# Replacing side chains on a minibinder for a DsbA family protein

A tryptophan lodged between two cysteines is the landmark of this site. It belongs to the target, a DsbA family protein from Burkholderiaceae, and the binder is a 65-residue miniprotein. All structures and outcomes here are computed predictions, and none comes from an experiment.

Target sequence: MVIQIDLYTEITCPWCIVGHHRLDKVLAERFPNLAVDIRQHPVLLLPDAPAGGLYVPDLLRSRYGITDPKVAFARPEGEARASGFDLDLGRQLWTYPTQAAHALILAAAGRSTQHRLAVAITHAYFIAAKNIADADVLADIAADYGFDRDQARAIALDP

Starting binder: MKVKIPVFLTDIEKGMKKAKKAREKGEEVKVIIIFVEDEEELEEAFKSDGYSEIYEEVLEFLEKN

Predicted complex (target, then binder):
């Protein structure tokens, strides 16, 4: 009997990279014999994000009155460190629209690779500082998780 | 019959322990995990995207715990 996990995430939310790491670590270390079925449910937090992205320091200032981005980064970075994950949110200072990434994650529904695809896209954004709104970036990632690259690119271009 | 267990970032291990115990009693279990910082982000994420039913289930759980 398998425990179903419905996981609600947004690729560009700092809490999601922390959460993915912590969930995967807890499952591996504390529940190694527990059968789980993880389904990704993408959540869109910035529906009006422009195609070219938003500069995070400007977003923090204009929406939250935060003039030093390190103030906003401190808590997610602290939670990552508490879980043994050395996260530097300053590596990625642009947030991008996530609809194309979400379309690929949803197209992977029912595949054993869906969760790993979502994690890989999250890491490409935060760690490798890639533009995950770019269809070629997404296609390159998805090609490692059971997608034909040209098909993945087409999905990303028409979300 | 189905046990729904909302889990936030800080409660993942506790939530999985609860889910495992319910499954061991023979219950059908679904764990709902949300990676948001607080209740305001939760409301914004789910109400704007039409996930209001899940949001209400999470609020009900938080009221009880």
């Amino acid at each position: 009997m398998v425990i179903q996990i419905d996981l609600y995430t947004e690729i560009t939310c700092p809490w999601c990279i922390v959460g993915h790491h912590r969930l995967d670590k807890v499952l591996a270390e504390r529940f190694p014999n527990l059968a789980v079925d993880i389904r990704q449910h993408p959540v869109l937090l910035l529906p009006d994000a422009p195609a070219g992205g938003l500069y995070v320091p400007d977003l923090l200032r204009s929406r939250y009155g935060i003039t030093d981005p390190k103030v906003a980064f401190a808590r997610p970075e602290g939670e990552a460190r508490a879980s043994g994950f050395d996260l530097d949110l300053g590596r990625q200072l642009w947030t991008y629209p996530t609809q194309a990434a979400h379309a690929l994650i949803l197209a992977a529904a029912g595949r054993s690779t869906q969760h790993r695809l979502a994690v890989a896209i999250t890491h490409a954004y935060f760690i490798a500082a890639k533009n995950i709104a770019d269809a070629d970036v997404l296609a390159d990632i998805a090609a490692d998780y059971g997608f034909d690259r040209d098909q993945a690119r087409a999905i990303a271009l028409d979300p | 019959m189905k046990v729904k267990i909302p889990v936030f970032l800080t409660d993942i291990e506790k939530g999985m322990k609860k889910a495992k115990k319910a499954r061991e009693k023979g219950e059908e279990v679904k764990v709902i995990i949300i990676f948001v910082e607080d209740e305001e982000e939760l409301e914004e994420a789910f109400k704007s995207d039409g996930y209001s039913e899940i949001y209400e289930e999470v609020l009900e759980f938080l009221e009880k715990n």

Each round makes its replacements in the best design so far and is judged against that design.

## Round 1

Problem: What does Phe46→Tyr do in the binder's second helix?

Solution: Predicted binding is essentially unchanged, so Phe46 stays. The phenylalanine rests against target Tyr8, whereas the tyrosine finds no lasting partner, and binder Glu37 stops packing against target Arg75. Neither contact seems essential.

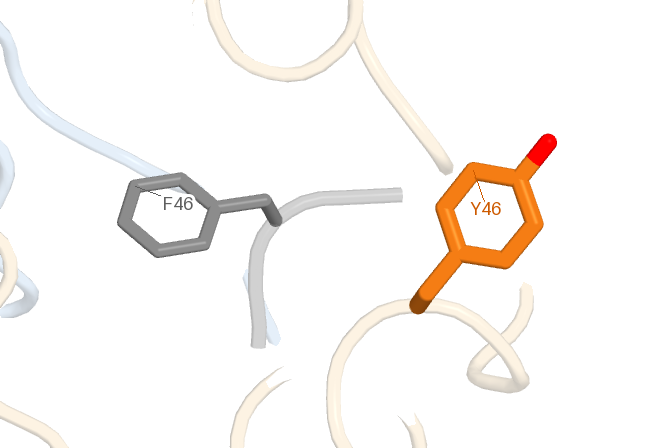
Phe46→Tyr, with the old binder overlaid on the new pose, the old side chain gray and the new one orange; target residues, blue in these close-ups, are too distant to appear. The close-ups each come from a single predicted structure, whose polar contacts are dashed; the text goes by what most predictions agree on, which may be fewer bonds.

## Round 2

Problem: How does the binder fare with Leu9→Asp/Arg23→Val/Ile33→Arg/Asp49→Phe?

Solution: The predicted effect is strongly negative, and the set is dropped. No reliable bound arrangement emerges. Beforehand, binder Leu9 lies against target Trp15, Val18 and Arg22, and binder Ile33, in the second strand, covers target Ile5, Leu7 and Leu23. Placing charges on these largely nonpolar surfaces is a plausible cause, though the four replacements cannot be separated.

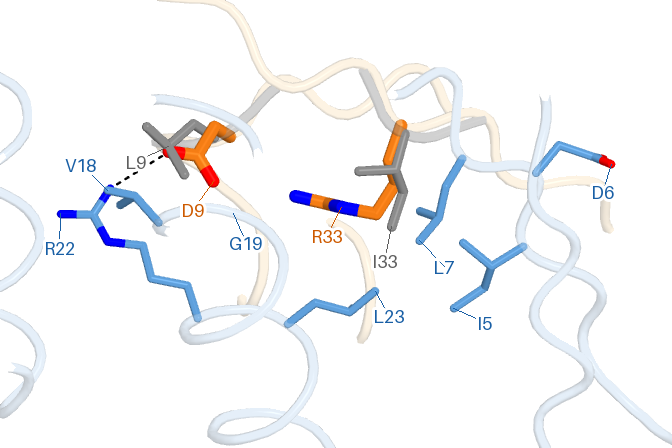
Ile33→Arg and Leu9→Asp, with target Ile5, Leu7, Val18, Arg22 and Leu23.

## Round 3

Problem: What follows from Glu13→Gln in the binder's first helix?

Solution: The prediction hardly moves, and Glu13 remains. Glutamine still leans on target Val26 and Arg30 but cannot form glutamate's salt bridge to that arginine. Binder Lys17 also ceases to sit near the like-charged arginine, which may offset the loss.

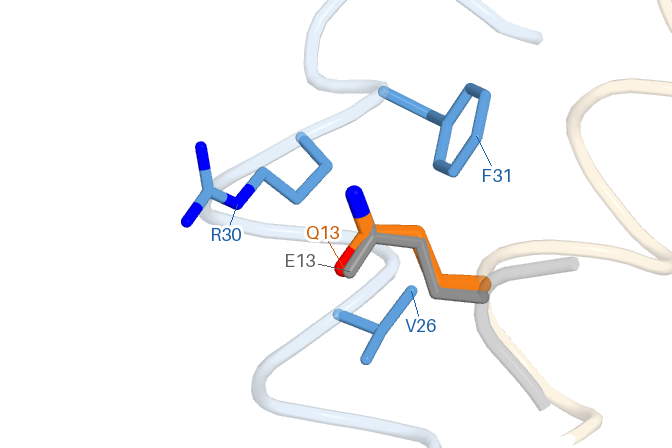
Glu13→Gln beside target Val26, Arg30 and Phe31.

## Round 4

Problem: How does Phe35→Trp, in the loop after the binder's second strand, affect the design?

Solution: The predicted effect is neutral, so Phe35 is retained. Its ring nestles among target Leu7, Thr9, Cys16, Gly19, His20 and Leu23. Tryptophan fills much the same space, exchanging target His20 for Trp15. The pocket apparently accepts either aromatic ring.

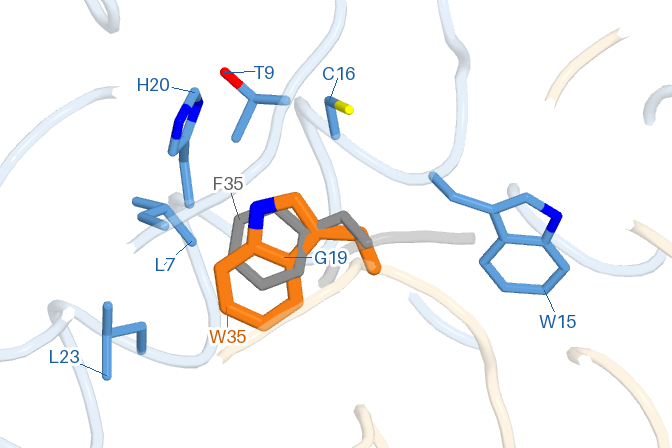
Phe35→Trp among target Leu7, Thr9, Trp15, Cys16, Gly19, His20 and Leu23.

## Round 5

Problem: What is the result of Thr10→Tyr/Glu13→Val/Met16→Phe/Phe35→Thr?

Solution: This combination is predicted to weaken binding and is set aside. Binder Thr35 hydrogen-bonds to target Tyr8 and Thr9 but gives up the ring's contacts with Leu7, His20 and Leu23. Binder Val13 cannot form the salt bridge, Tyr10 has no steady partner, and Phe16 adds contacts with target Leu23 and Leu34. The underfilled pocket at binder position 35 is a reasonable suspect, though not an isolated one.

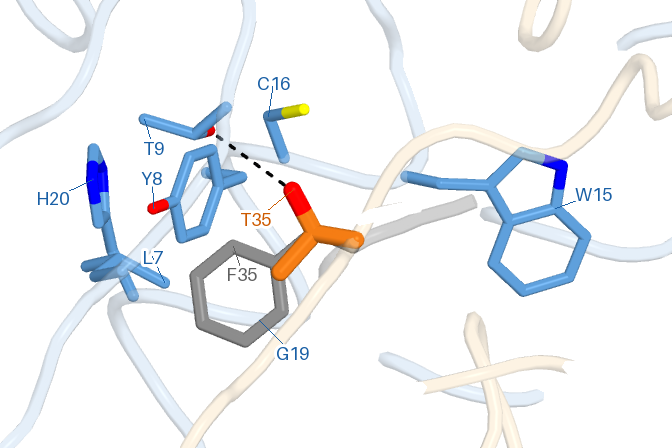
Phe35→Thr with target Leu7, Tyr8, Thr9, Trp15, Cys16, Gly19 and His20.

## Round 6

Problem: What happens with Glu37→Tyr, in the loop before the binder's second helix?

Solution: Binding is predicted to stay about level, and the replacement is not adopted. Glutamate touches target Trp15 and forms a salt bridge with Arg75, while tyrosine keeps only the tryptophan contact. This charge pair appears dispensable.

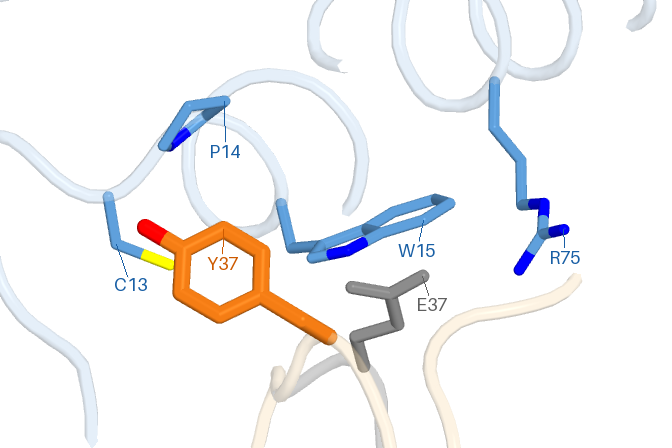
Glu37→Tyr near target Cys13, Pro14, Trp15 and Arg75.

## Round 7

Problem: What does Leu9→Ile do in the loop before the binder's first helix?

Solution: It makes no appreciable predicted difference, so Leu9 stays. Isoleucine preserves the packing on target Trp15 and Val18, adds Gly19, and meets Arg22 through a backbone hydrogen bond in place of packing. Similar size and hydrophobicity probably make the two interchangeable.

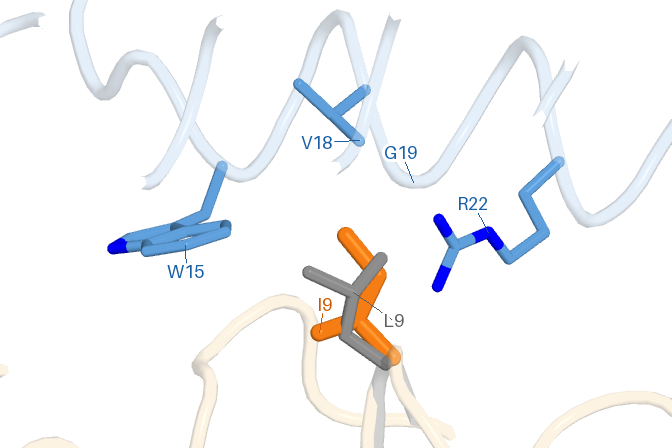
Leu9→Ile against target Trp15, Val18, Gly19 and Arg22.

## Round 8

Problem: How does Ala45→Ile in the binder's second helix turn out?

Solution: The predicted effect is negligible, and Ala45 remains. Alanine only grazes target Val43 and Leu45, whereas isoleucine settles against both. The hydrophobic match looks sensible, yet brings no evident gain.

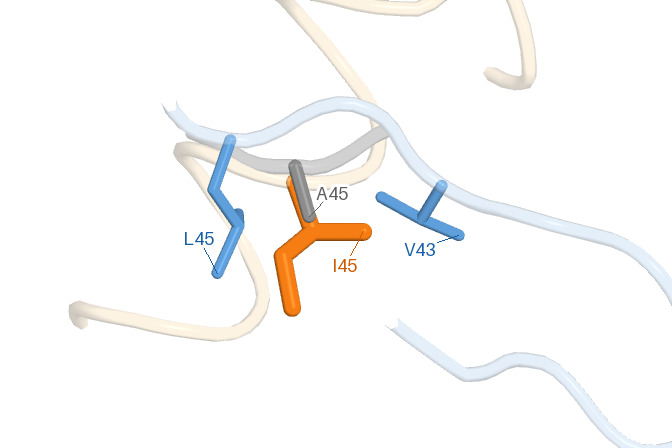
Ala45→Ile beside target Val43 and Leu45.

## Round 9

Problem: What comes of Glu37→Pro in the loop before the binder's second helix?

Solution: The predicted effect is positive, and this becomes the best design so far. Proline packs against target Trp15 and Arg75, as glutamate does, and neighbouring binder Asp38 takes over the salt bridge to Arg75. Since tyrosine here is neutral, simply removing the charge seems insufficient. Proline's ring restricts the backbone and may hold the loop in a suitable shape.

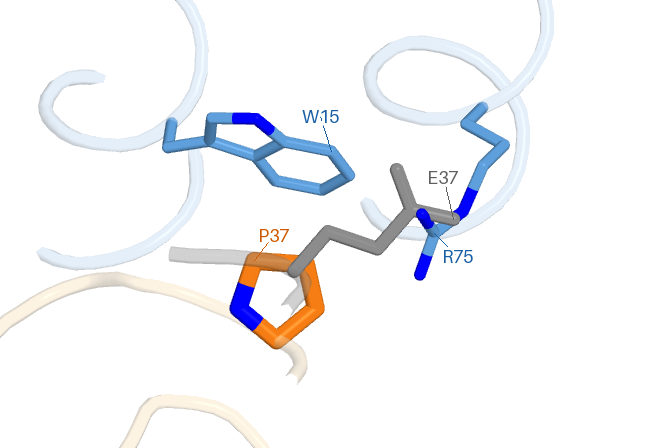
Glu37→Pro with target Trp15 and Arg75, the old binder overlaid on the new pose.

## Round 10

Problem: How does Ile12→Met/Glu13→Gln/Glu24→Gln/Ala45→Met compare?

Solution: Predicted binding weakens, and the set is discarded. In the binder's first helix, Met12 keeps target Arg22 and Leu23 but trades Val26 for Gly19. Binder Gln13 loses both target Val26 and the salt bridge to Arg30. Neither Gln24 nor Met45 of the binder finds a stable contact. Glu13→Gln alone is neutral in round 3, so uncovering target Val26 from both positions may be what matters.

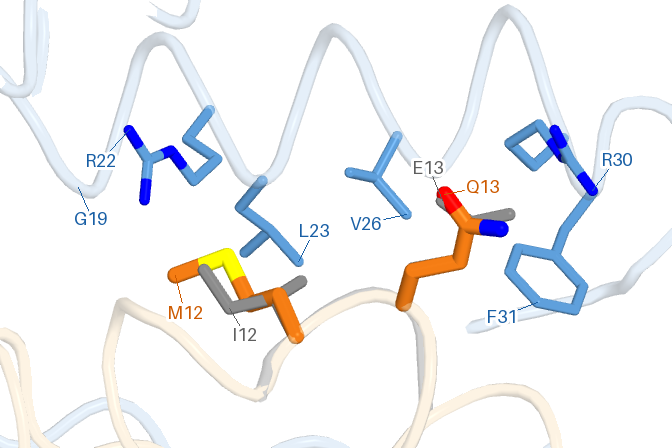
Ile12→Met and Glu13→Gln with target Gly19, Arg22, Leu23, Val26, Arg30 and Phe31.

## Round 11

Problem: What does Met16→Leu/Arg23→Phe/Lys30→Arg/Ala45→Met do to the design?

Solution: These replacements are predicted to strengthen binding, and all are carried forward alongside Pro37. Binder Leu16 keeps target Leu27 and Phe31 while releasing Ile5. Binder Phe23 extends the contact with target Met1 and Ile3 to Val2, a nonpolar patch suited to an aromatic ring.

On the binder's strand, Arg30 retains the salt bridge to target Asp6, and its broader tip adds packing on Gln4 and a hydrogen bond to Tyr8. Binder Met45 now lies on target Val43 and Leu45. The gain belongs to the group, since none of these is tried alone.

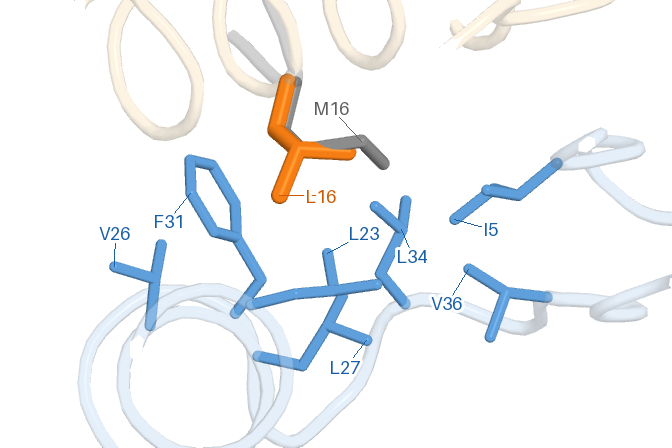
Met16→Leu among target Ile5, Leu23, Val26, Leu27, Phe31 and Leu34.

## Round 12

Problem: What is the effect of Tyr51→Leu, in the loop after the binder's second helix?

Solution: The predicted effect is negative, so Tyr51 stays. In the best design so far, this tyrosine has no persistent target contact, whereas leucine reaches target Tyr8 and Val43. The contacts do not explain the decline; perhaps tyrosine supports the binder's own fold.

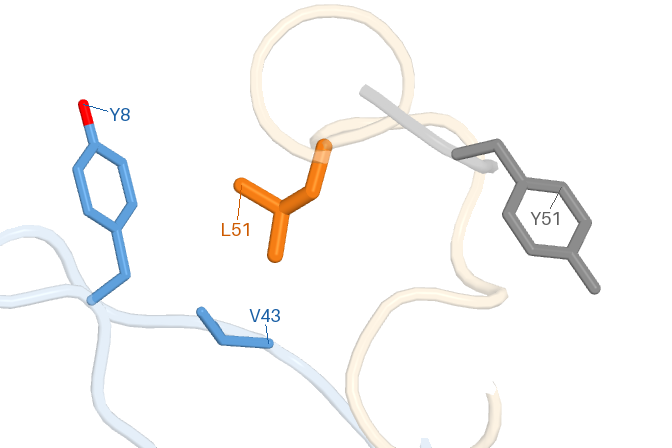
Tyr51→Leu near target Tyr8 and Val43, the old binder overlaid on the new pose.

## Round 13

Problem: How does the binder respond to Arg30→Lys/Pro37→Gln/Tyr51→Glu/Ile54→Pro?

Solution: A large weakening of binding is predicted, and nothing is kept. Binder Lys30 holds the salt bridge to target Asp6 but loses Gln4 and Tyr8. Binder Gln37 hydrogen-bonds to target Arg75, while the salt bridge from binder Asp38 disappears. Binder Glu51 has no steady partner. Binder Pro54 still touches target Tyr8, but proline could distort the third helix. Any of these may contribute.

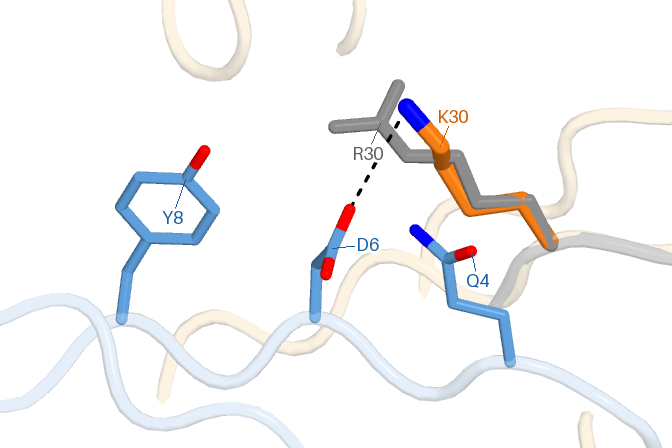
Arg30→Lys with target Gln4, Asp6 and Tyr8.

## Round 14

Problem: What results from Leu16→Phe/Val29→Glu/Val36→Ile/Pro37→Asp?

Solution: The predicted effect is sharply negative, and the set is rejected. Binder Val29 packs on target Ile3 and makes a backbone hydrogen bond to Gln4, and glutamate does neither. Binder Asp37 loses target Trp15 and Arg75. Binder Phe16 gains target Ile5 and Leu23, and binder Ile36 reaches target Cys13. The losses beside the new charges plausibly outweigh this added packing.

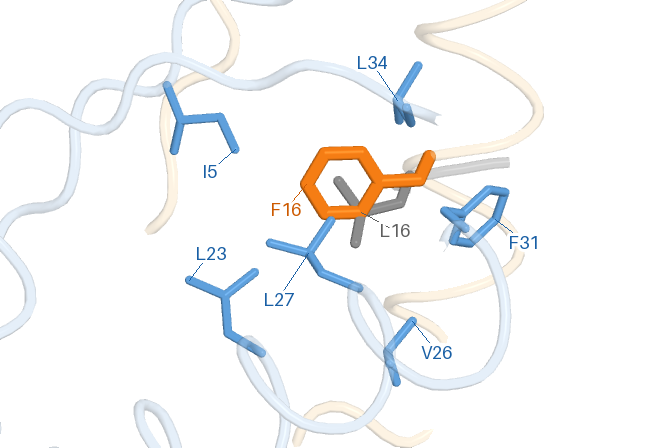
Leu16→Phe among target Ile5, Leu23, Val26, Leu27, Phe31 and Leu34.

## Round 15

Problem: What does Gly50→Asn do just after the binder's second helix?

Solution: Predicted binding is much the same, and Gly50 remains. Glycine has no regular target partner, and asparagine merely brushes target Leu44. The position seems peripheral.

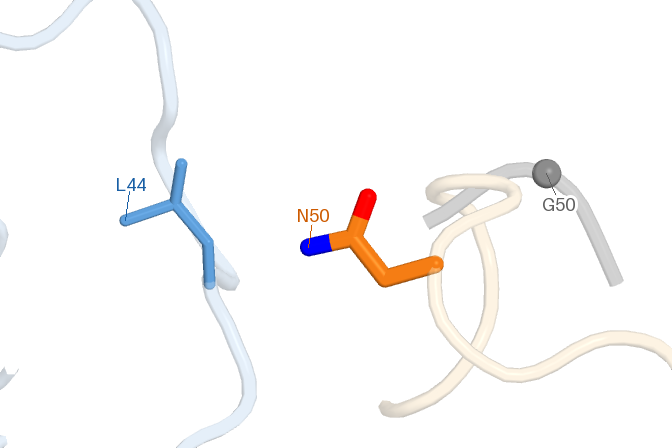
Gly50→Asn near target Leu44, the old binder overlaid on the new pose.

## Round 16

Problem: How does Leu9→Ser, in the loop before the binder's first helix, fare?

Solution: It is predicted to weaken binding greatly, so Leu9 is retained. Leucine here packs on target Trp15, Val18, Arg22 and Glu79, with a backbone hydrogen bond to Arg22. Small, polar serine keeps only a faint touch on Arg22. Together with the neutral isoleucine, this suggests that the position needs hydrophobic bulk.

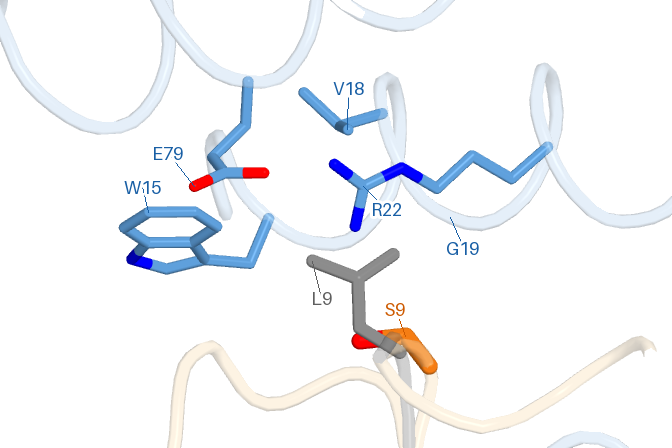
Leu9→Ser with target Trp15, Val18, Gly19, Arg22 and Glu79.

## Round 17

Problem: What follows from Pro37→Gln/Phe46→Ile/Ser48→Tyr/Asp49→Ser?

Solution: The predicted effect is negative, and the set is not carried forward. In the binder's second helix, Ile46 loses target Val43 and Ser49 only skims it, although Tyr48 adds target Leu45 to its contact with Pro47. As in round 13, binder Gln37 comes with the loss of the salt bridge between binder Asp38 and target Arg75. That fits a loop-shaping role for proline without proving it.

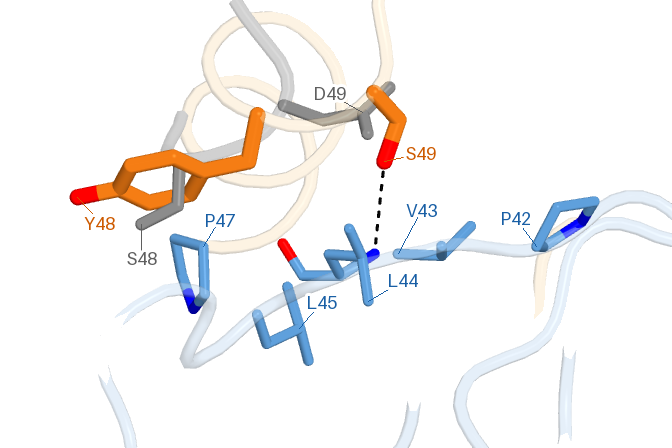
Ser48→Tyr and Asp49→Ser along target Pro42, Val43, Leu44, Leu45 and Pro47.

## Round 18

Problem: What happens with Phe35→Arg, in the loop after the binder's second strand?

Solution: Binding is predicted to weaken, and Phe35 stays. Of the pocket that phenylalanine fills, arginine packs only against target Cys16. A flexible, charged side chain probably suits this mostly nonpolar hollow poorly, whereas tryptophan's ring is tolerated.

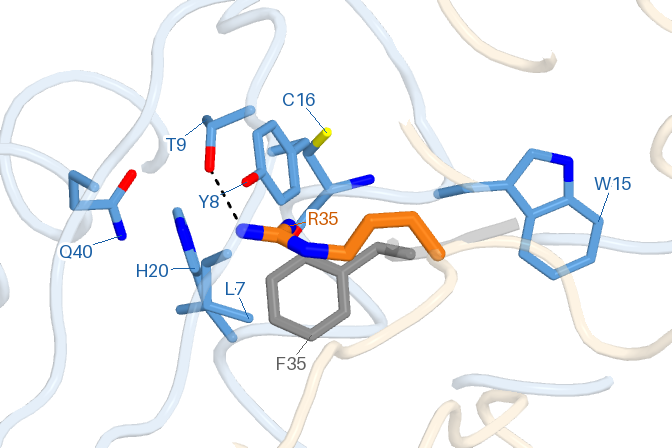
Phe35→Arg with target Leu7, Tyr8, Thr9, Trp15, Cys16, His20 and Gln40.

## The resulting design

The best design overall comes from round 11 and carries Met16→Leu/Arg23→Phe/Lys30→Arg/Glu37→Pro/Ala45→Met. It is predicted to bind far better than the starting binder, and its interface is modelled with confidence.

Final binder: MKVKIPVFLTDIEKGLKKAKKAFEKGEEVRVIIIFVPDEEELEEMFKSDGYSEIYEEVLEFLEKN

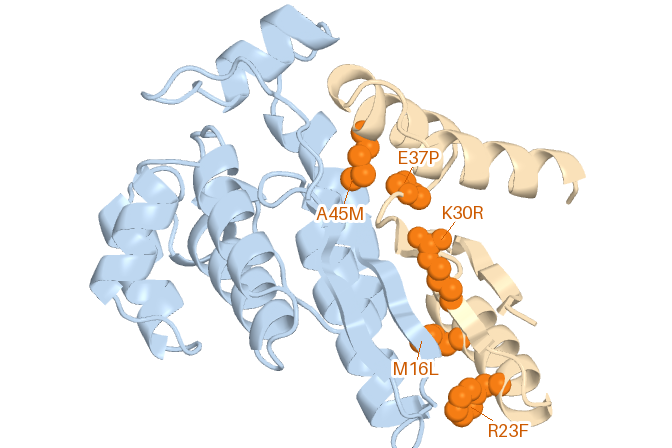
The whole final complex, with the target pale blue, the binder pale orange and side chains that differ from the start as orange spheres.

## What this target wants from a binder

The predictions favor a binder strand whose backbone pairs with target Gln4, Asp6 and Tyr8, using nonpolar Val29, Val31 and Ile33. Beside it, the binder's first helix covers target Leu23, Val26, Leu27 and Phe31 with Ile12 and Leu16.

Single replacements give the clearest preferences. Binder position 9 does best with leucine or isoleucine against target Trp15 and Val18. Binder position 35 suits an aromatic ring in the pocket by target Leu7, Cys16 and Leu23. Proline is favored at binder position 37, with Asp38 facing target Arg75. Binder Phe23, Arg30 and Met45 are supported only as a group with Leu16.

The predictions argue against a small polar residue at binder position 9, arginine at 35 and leucine in place of Tyr51. Less directly, they discourage charges at binder positions 29 and 33 and proline in the third helix. Extra contacts alone do not guarantee stronger predicted binding.